Mutating a helical minibinder against an Actinoplanes acyl-CoA thioesterase

The target is an acyl-CoA thioesterase, or possibly one domain of it, from an unclassified Actinoplanes: MSVEFGAVQPVEVYFDQLDALRTLHHAQYVLLVDRAVASYWEEKGYHHDAELTQPDTFFLVREISITYDQPILDYGPVLVHHWIDRIGTTSYVQGFRVVAADGGTEYAHGTRVLIKVDPKTMRPSPITGPALEDLRGLLRAVPAEVG

The starting design was a 94-residue minibinder: HSREEKEREYRRIMRQMRESADSNVKNAKASLKSEREEFIRYLEANSGVLSEEDRRRLLREFDQWAEELLKELREKLERKLERAEAYLEAQVQQ

The binder met the target with two helices. The first ran along the target's strand from Val8 to Glu12, passing Glu43 and continuing to Tyr14, Phe15 and Asp16. The second crossed target Phe15, Asp74, Tyr75 and Pro77, then reached the Ala101 to Gly103 loop and the N-terminal Met1. All structures and binding effects described here were computed, and none was measured in a laboratory. Each variant was built on the best design so far and compared with it, and every mutation was in the binder.

The first variant combined Q16D and Y87W. Binder Gln16 had hydrogen-bonded to target Gln9 and Glu43 and rested on Pro10, while binder Tyr87 lay against target Met1, Asp102 and Gly103. Computed binding went down. The tryptophan kept the tyrosine's partners, but the aspartate lost the hydrogen bonds and brought a negative charge close to target Glu43, making repulsion a plausible cause.

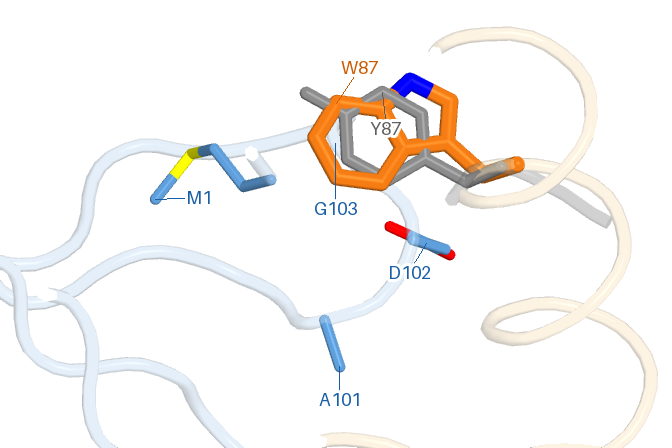
Y87W beside target Met1, Ala101, Asp102 and Gly103, with the old side chain in gray, the new one in orange and target residues in blue. Here and below, any dashes link polar atoms that lie close in one sampled model; the text counts only contacts that most of the models share.

Next came N27Q and K80S. Binder Asn27 had touched target Tyr14 and hydrogen-bonded to Asp16, and binder Lys80 had lain across target Asp74, Tyr75 and Pro77, forming a salt bridge with Asp74. The pair was predicted to be very harmful. The complex could not be modelled with confidence, so the new contacts are unknown. Serine has neither lysine's reach nor its charge, but the glutamine may also have contributed.

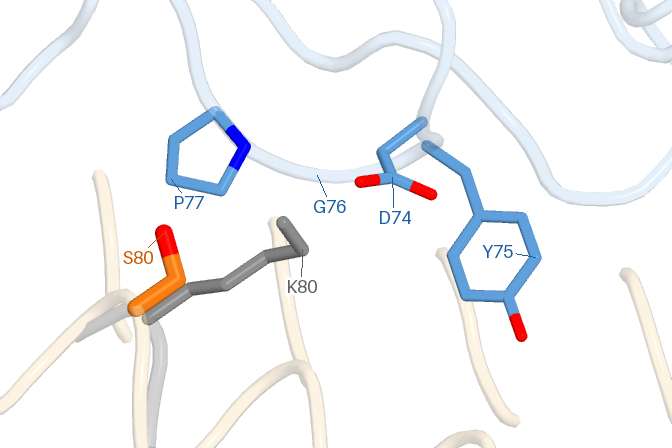
K80S with target Asp74, Tyr75, Gly76 and Pro77.

A84L enlarged an alanine that sat against target Ala101, and Q94M changed the binder's last residue, which had no lasting contact. Predicted binding was weaker. The leucine met target Pro77 instead, and the methionine stayed free. Binder Gln16 and Met17 found extra partners, but binder Tyr10 let go of the target's N-terminus and Arg12 of the target Val8 backbone. The larger side chain probably shifted the way the helices sat.

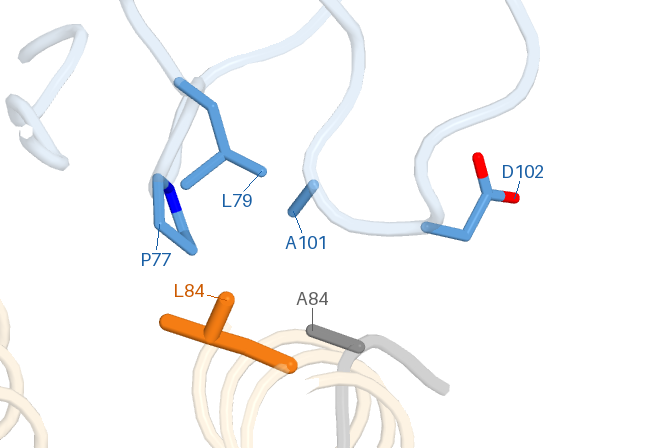
A84L with target Pro77, Leu79, Ala101 and Asp102.

Q16M replaced the glutamine bonded to target Gln9 and Glu43, while L69A shortened a leucine resting on target Phe15. This combination was computed to be favorable and became the best design so far. Binder Met16 fitted against target Gln9, Pro10 and Glu43, Ala69 had no regular partner, and binder Leu77 eased away from target Tyr75. A nonpolar side chain may cover the proline at less cost than burying an amide, though either mutation could have supplied the gain.

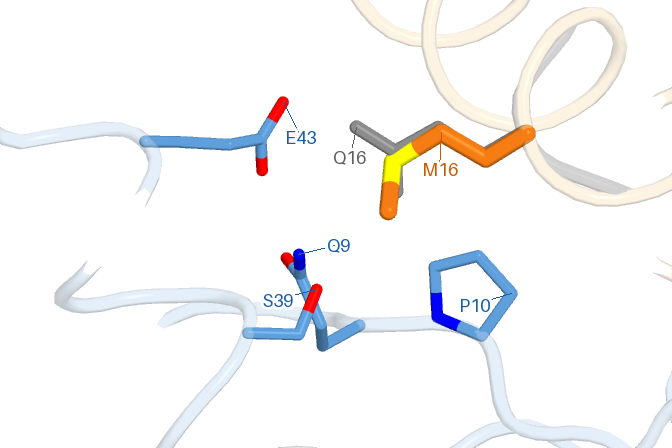
Q16M with target Gln9, Pro10, Ser39 and Glu43.

S23I and L77Y altered two marginal contacts, since binder Ser23 only grazed target Tyr14 and binder Leu77 just reached target Glu12, Tyr75 and Gly76. Computed binding fell. The isoleucine found no partner, whereas the tyrosine lay against target Glu12 and Tyr75 and hydrogen-bonded to the glutamate. Other hydrogen bonds appeared, but binder Asn24 lost its bonds to the backbone of target Val13 and Phe15, and Asn27 left target Tyr14. The added ring may have disturbed a more valuable arrangement nearby.

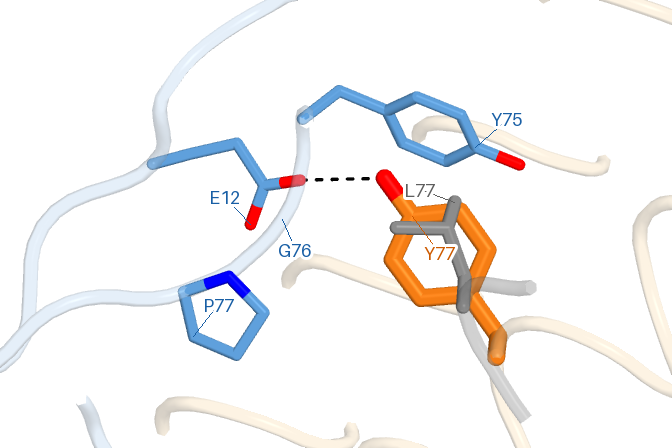
L77Y with target Glu12, Tyr75, Gly76 and Pro77.

In the variant with S20M and E35R, the original serine had touched target Glu12 and the glutamate had made no persistent contact. The change was predicted to be advantageous, and both mutations were carried forward. Binder Met20 stretched along target Pro10, Val11 and Glu12, although Met16 slipped off target Gln9. Binder Arg35 merely brushed target Phe15. Better coverage of the strand is the likeliest explanation, but the charge reversal might also suit this acidic target.

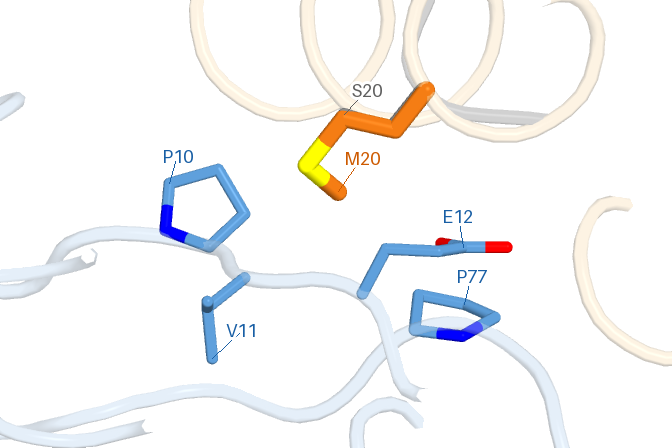
S20M with target Pro10, Val11, Glu12 and Pro77.

L73H and Y87K followed. Binder Leu73 had nestled against target Phe15 and Tyr75, and Tyr87 still covered target Met1, Asp102 and Gly103. Predicted binding was much weaker. The histidine kept both aromatic neighbors and even hydrogen-bonded to Tyr75, but the lysine touched only Asp102, and binder Lys80 lost target Tyr75 and Pro77. Both mutations put polar groups where leucine or a broad ring had covered the surface, which probably outweighed small gains elsewhere.

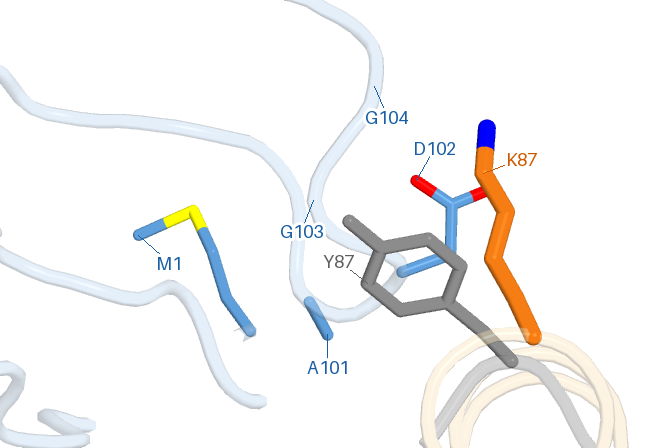
Y87K with target Met1, Ala101, Asp102, Gly103 and Gly104.

Y10F removed the hydroxyl from a tyrosine that touched target Met1 and hydrogen-bonded to the Ser2 backbone, and M16T shortened the methionine on target Pro10 and Glu43. The pair was predicted to be harmless but brought no gain, so it was not kept. Binder Phe10 made no stable contact, and Thr16 retained only Pro10. The Tyr10 contacts therefore seemed dispensable, and position 16 apparently did not need methionine's full length.

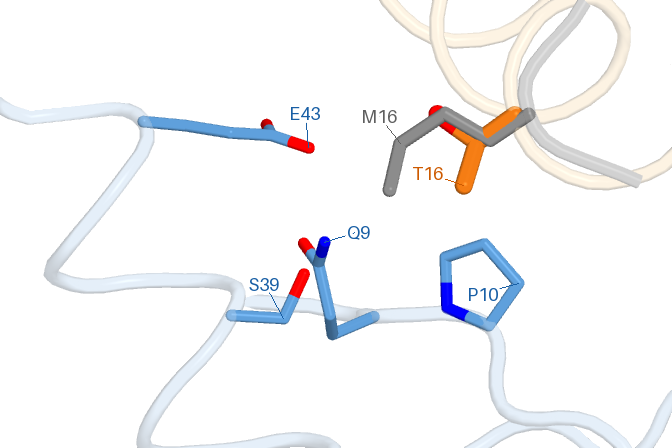
M16T with target Gln9, Pro10, Ser39 and Glu43.

R12K was then paired with L73K. Binder Arg12 had hydrogen-bonded to target Gln9 and the Val8 backbone and formed a salt bridge with Glu43, while Leu73 lay on target Phe15 and Tyr75. The result was computed to be unfavorable. Binder Lys12 preserved the salt bridge without the hydrogen bonds, and Lys73 still touched both rings. Either the missing bonds or a charge placed on that aromatic patch could have been responsible.

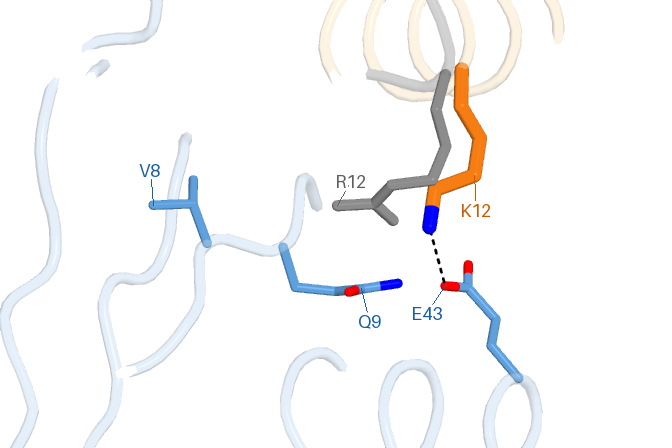
R12K with target Val8, Gln9 and Glu43.

Another variant joined R12K to N27L, replacing an asparagine that by now only rested on target Tyr14. Computed binding was essentially unchanged, and the best design so far stood. Binder Lys12 again kept just the salt bridge, and Leu27 took over the contact with the tyrosine. Unless the leucine masked a loss, R12K cost little, which points to L73K as the problem in the preceding variant.

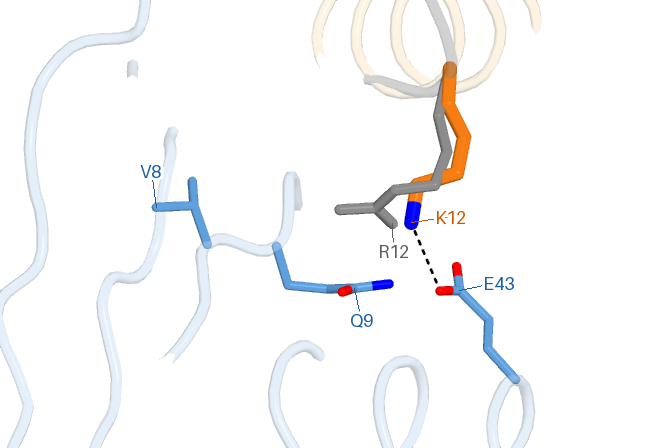
R12K, from the variant with N27L, beside target Val8, Gln9 and Glu43.

R12Y exchanged the same arginine, the partner of target Val8, Gln9 and Glu43, for a ring, while A84G removed the methyl group touching target Ala101. Together they were predicted to be severely damaging. Binder Tyr12 bonded to target Gln9 and leaned on Glu43 but could form no salt bridge, and Gly84 scarcely reached the target loop. Binder Met16 also lost target Glu43, and Met17 lost target Pro10. The missing charge and glycine's tendency to loosen a helix are both reasonable suspects.

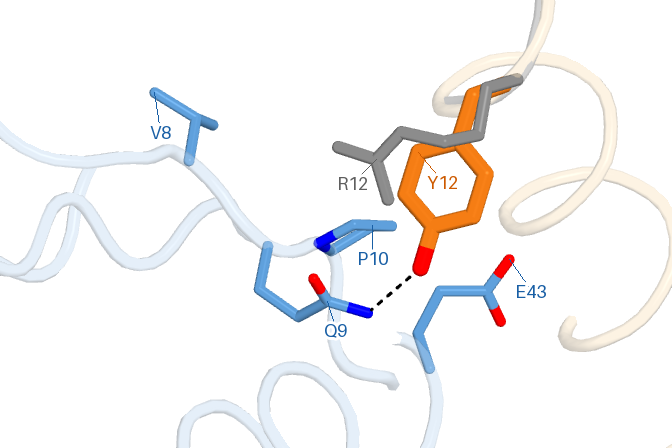
R12Y with target Val8, Gln9, Pro10 and Glu43.

R35F and L73Y introduced rings in place of the arginine that skimmed target Phe15 and the leucine against target Phe15 and Tyr75. Computed binding dropped sharply. Binder Phe35 had no consistent contact, while Tyr73 kept the leucine's partners. Despite some extra packing elsewhere, binder Asn24 lost its bonds to the target backbone and Asn27 came off target Tyr14, the same pattern seen with L77Y. A bulky ring here may have wedged the first helix away from the target.

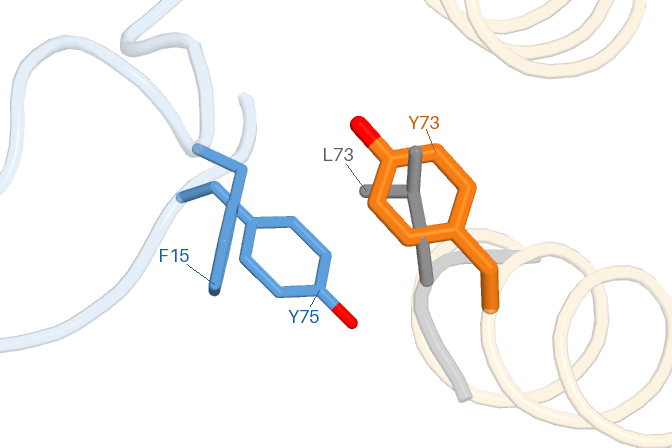
L73Y with target Phe15 and Tyr75.

V49K changed a valine that lay off the interface, and L73V trimmed the leucine on target Phe15 and Tyr75. Predicted binding was stronger, making this the best design so far. Binder Lys49 remained out of contact, and Val73 still touched both rings. Binder Asn27 now settled against target Asp16 and hydrogen-bonded to the backbone of Phe15 and Asp16. The compact valine plausibly allowed a closer approach, in keeping with the poor showing of histidine, lysine and tyrosine there, although V49K was never tested separately.

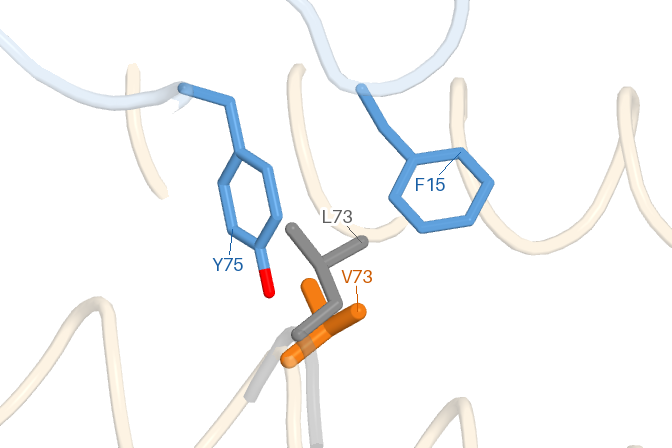
L73V with target Phe15 and Tyr75.

K6R and Q91L both faced the target's N-terminus, where binder Lys6 glanced off Ser2, and binder Gln91 touched Met1 and hydrogen-bonded to the Ser2 backbone. They were predicted to be tolerated, without benefit, and were left behind. The arginine was as peripheral as the lysine, and the leucine kept Met1 but gave up the hydrogen bond. A bond to a probably mobile chain end may be worth little.

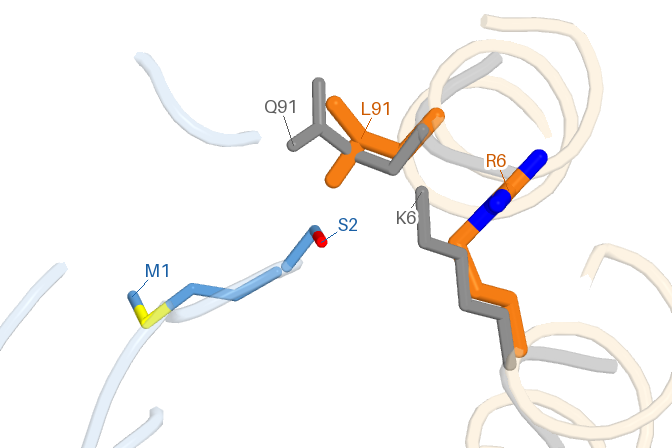
Q91L and K6R with target Met1 and Ser2.

S23E and Y87F changed the serine at the edge of target Tyr14 and the tyrosine over target Met1, Asp102 and Gly103. Predicted binding held level, and neither was adopted. Binder Glu23 stayed marginal, while Phe87 reproduced the tyrosine's contacts. This suggests that the ring mattered more than its hydroxyl.

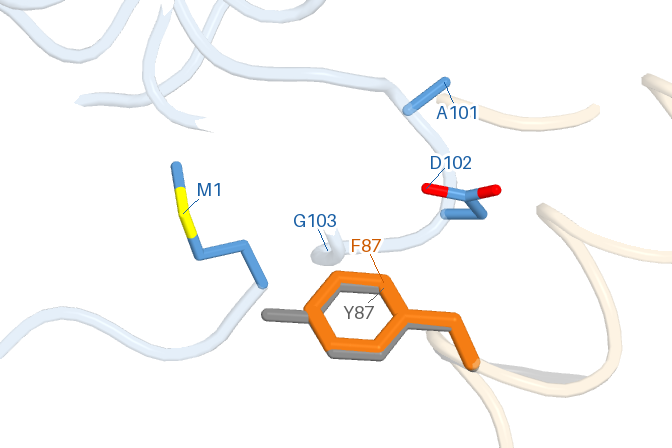
Y87F with target Met1, Ala101, Asp102 and Gly103.

M17V shortened a methionine spanning target Pro10, Pro77, Leu79 and Ala101, and S23L again replaced the serine near target Tyr14. The pair was computed to be neutral and was not retained. Binder Val17 held the prolines but no longer reached Leu79 or Ala101, and Leu23 hardly met the target. Covering the prolines may have been the main job of position 17.

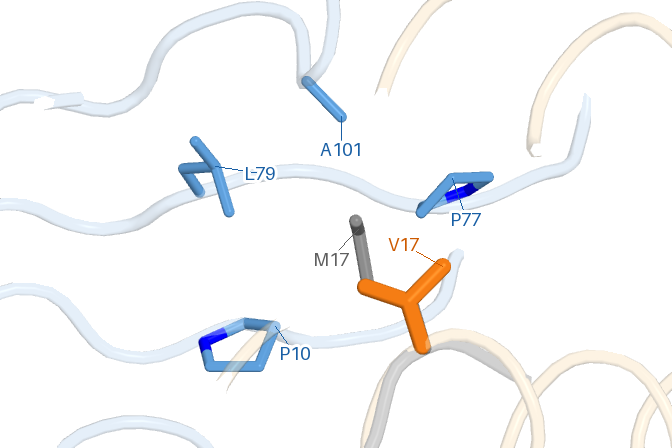
M17V with target Pro10, Pro77, Leu79 and Ala101.

N24Y came with A28Y. Binder Asn24 had lain against target Glu12 and Tyr14, hydrogen-bonding to Glu12 and the backbone of Val13 and Phe15, and binder Ala28 had touched target Phe15. Computed binding went down steeply. Binder Tyr24 added packing on target Phe15 and Tyr75 but kept only the hydrogen bond to Phe15, while Tyr28 found no settled contact. Binder Asn27 also lost target Tyr14 and its backbone bonds. The rings were probably too large for this close-fitting polar region.

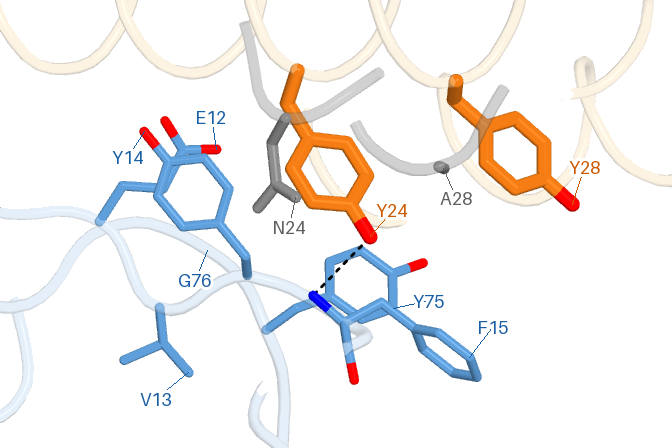
N24Y and A28Y with target Glu12, Val13, Tyr14, Phe15, Tyr75 and Gly76.

The best design overall carried Q16M, S20M, E35R, V49K, L69A and L73V. Its interface was modelled with confidence, and its predicted binding was far stronger than that of the starting design.

Its sequence was: HSREEKEREYRRIMRMMREMADSNVKNAKASLKSRREEFIRYLEANSGKLSEEDRRRLLREFDQWAEEALKEVREKLERKLERAEAYLEAQVQQ

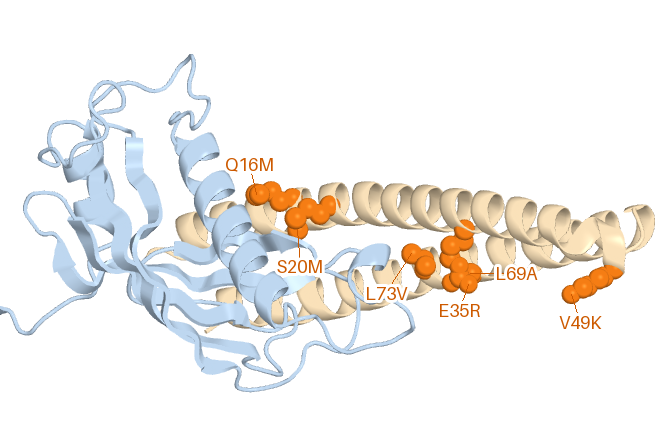
The whole final complex, with the target in pale blue, the binder in pale orange and side chains that differ from the start as orange spheres.

Because the mutations came in pairs, the preferences of individual positions remain inferences. Along the target strand, the predictions favor a positive residue at binder position 12, facing target Glu43, and uncharged, largely nonpolar side chains around target Pro10, as provided by binder Ile13, Met16, Met17 and Met20. Around target Glu12 to Asp16 they favor a close fit, with binder Asn24 bonding to the backbone, Asn27 beside it, a small residue at 28 and a compact hydrophobe at 73 against target Phe15 and Tyr75.

Along the second helix, the favored design kept Lys76 and Lys80 paired with target Asp74 and Arg83 with target Asp102, though only Lys80 was mutated. The predictions also favor alanine at 84 and tyrosine or phenylalanine at 87, while positions 6, 10, 23 and 91 appear forgiving. They argue against an acid at 16, against losing the positive charge at 12 or 80, and against polar or bulky residues at 73. Large rings at 24, 28 or 77 also look best avoided, since their extra contacts, where they made any, came at the apparent expense of hydrogen bonds to the target backbone.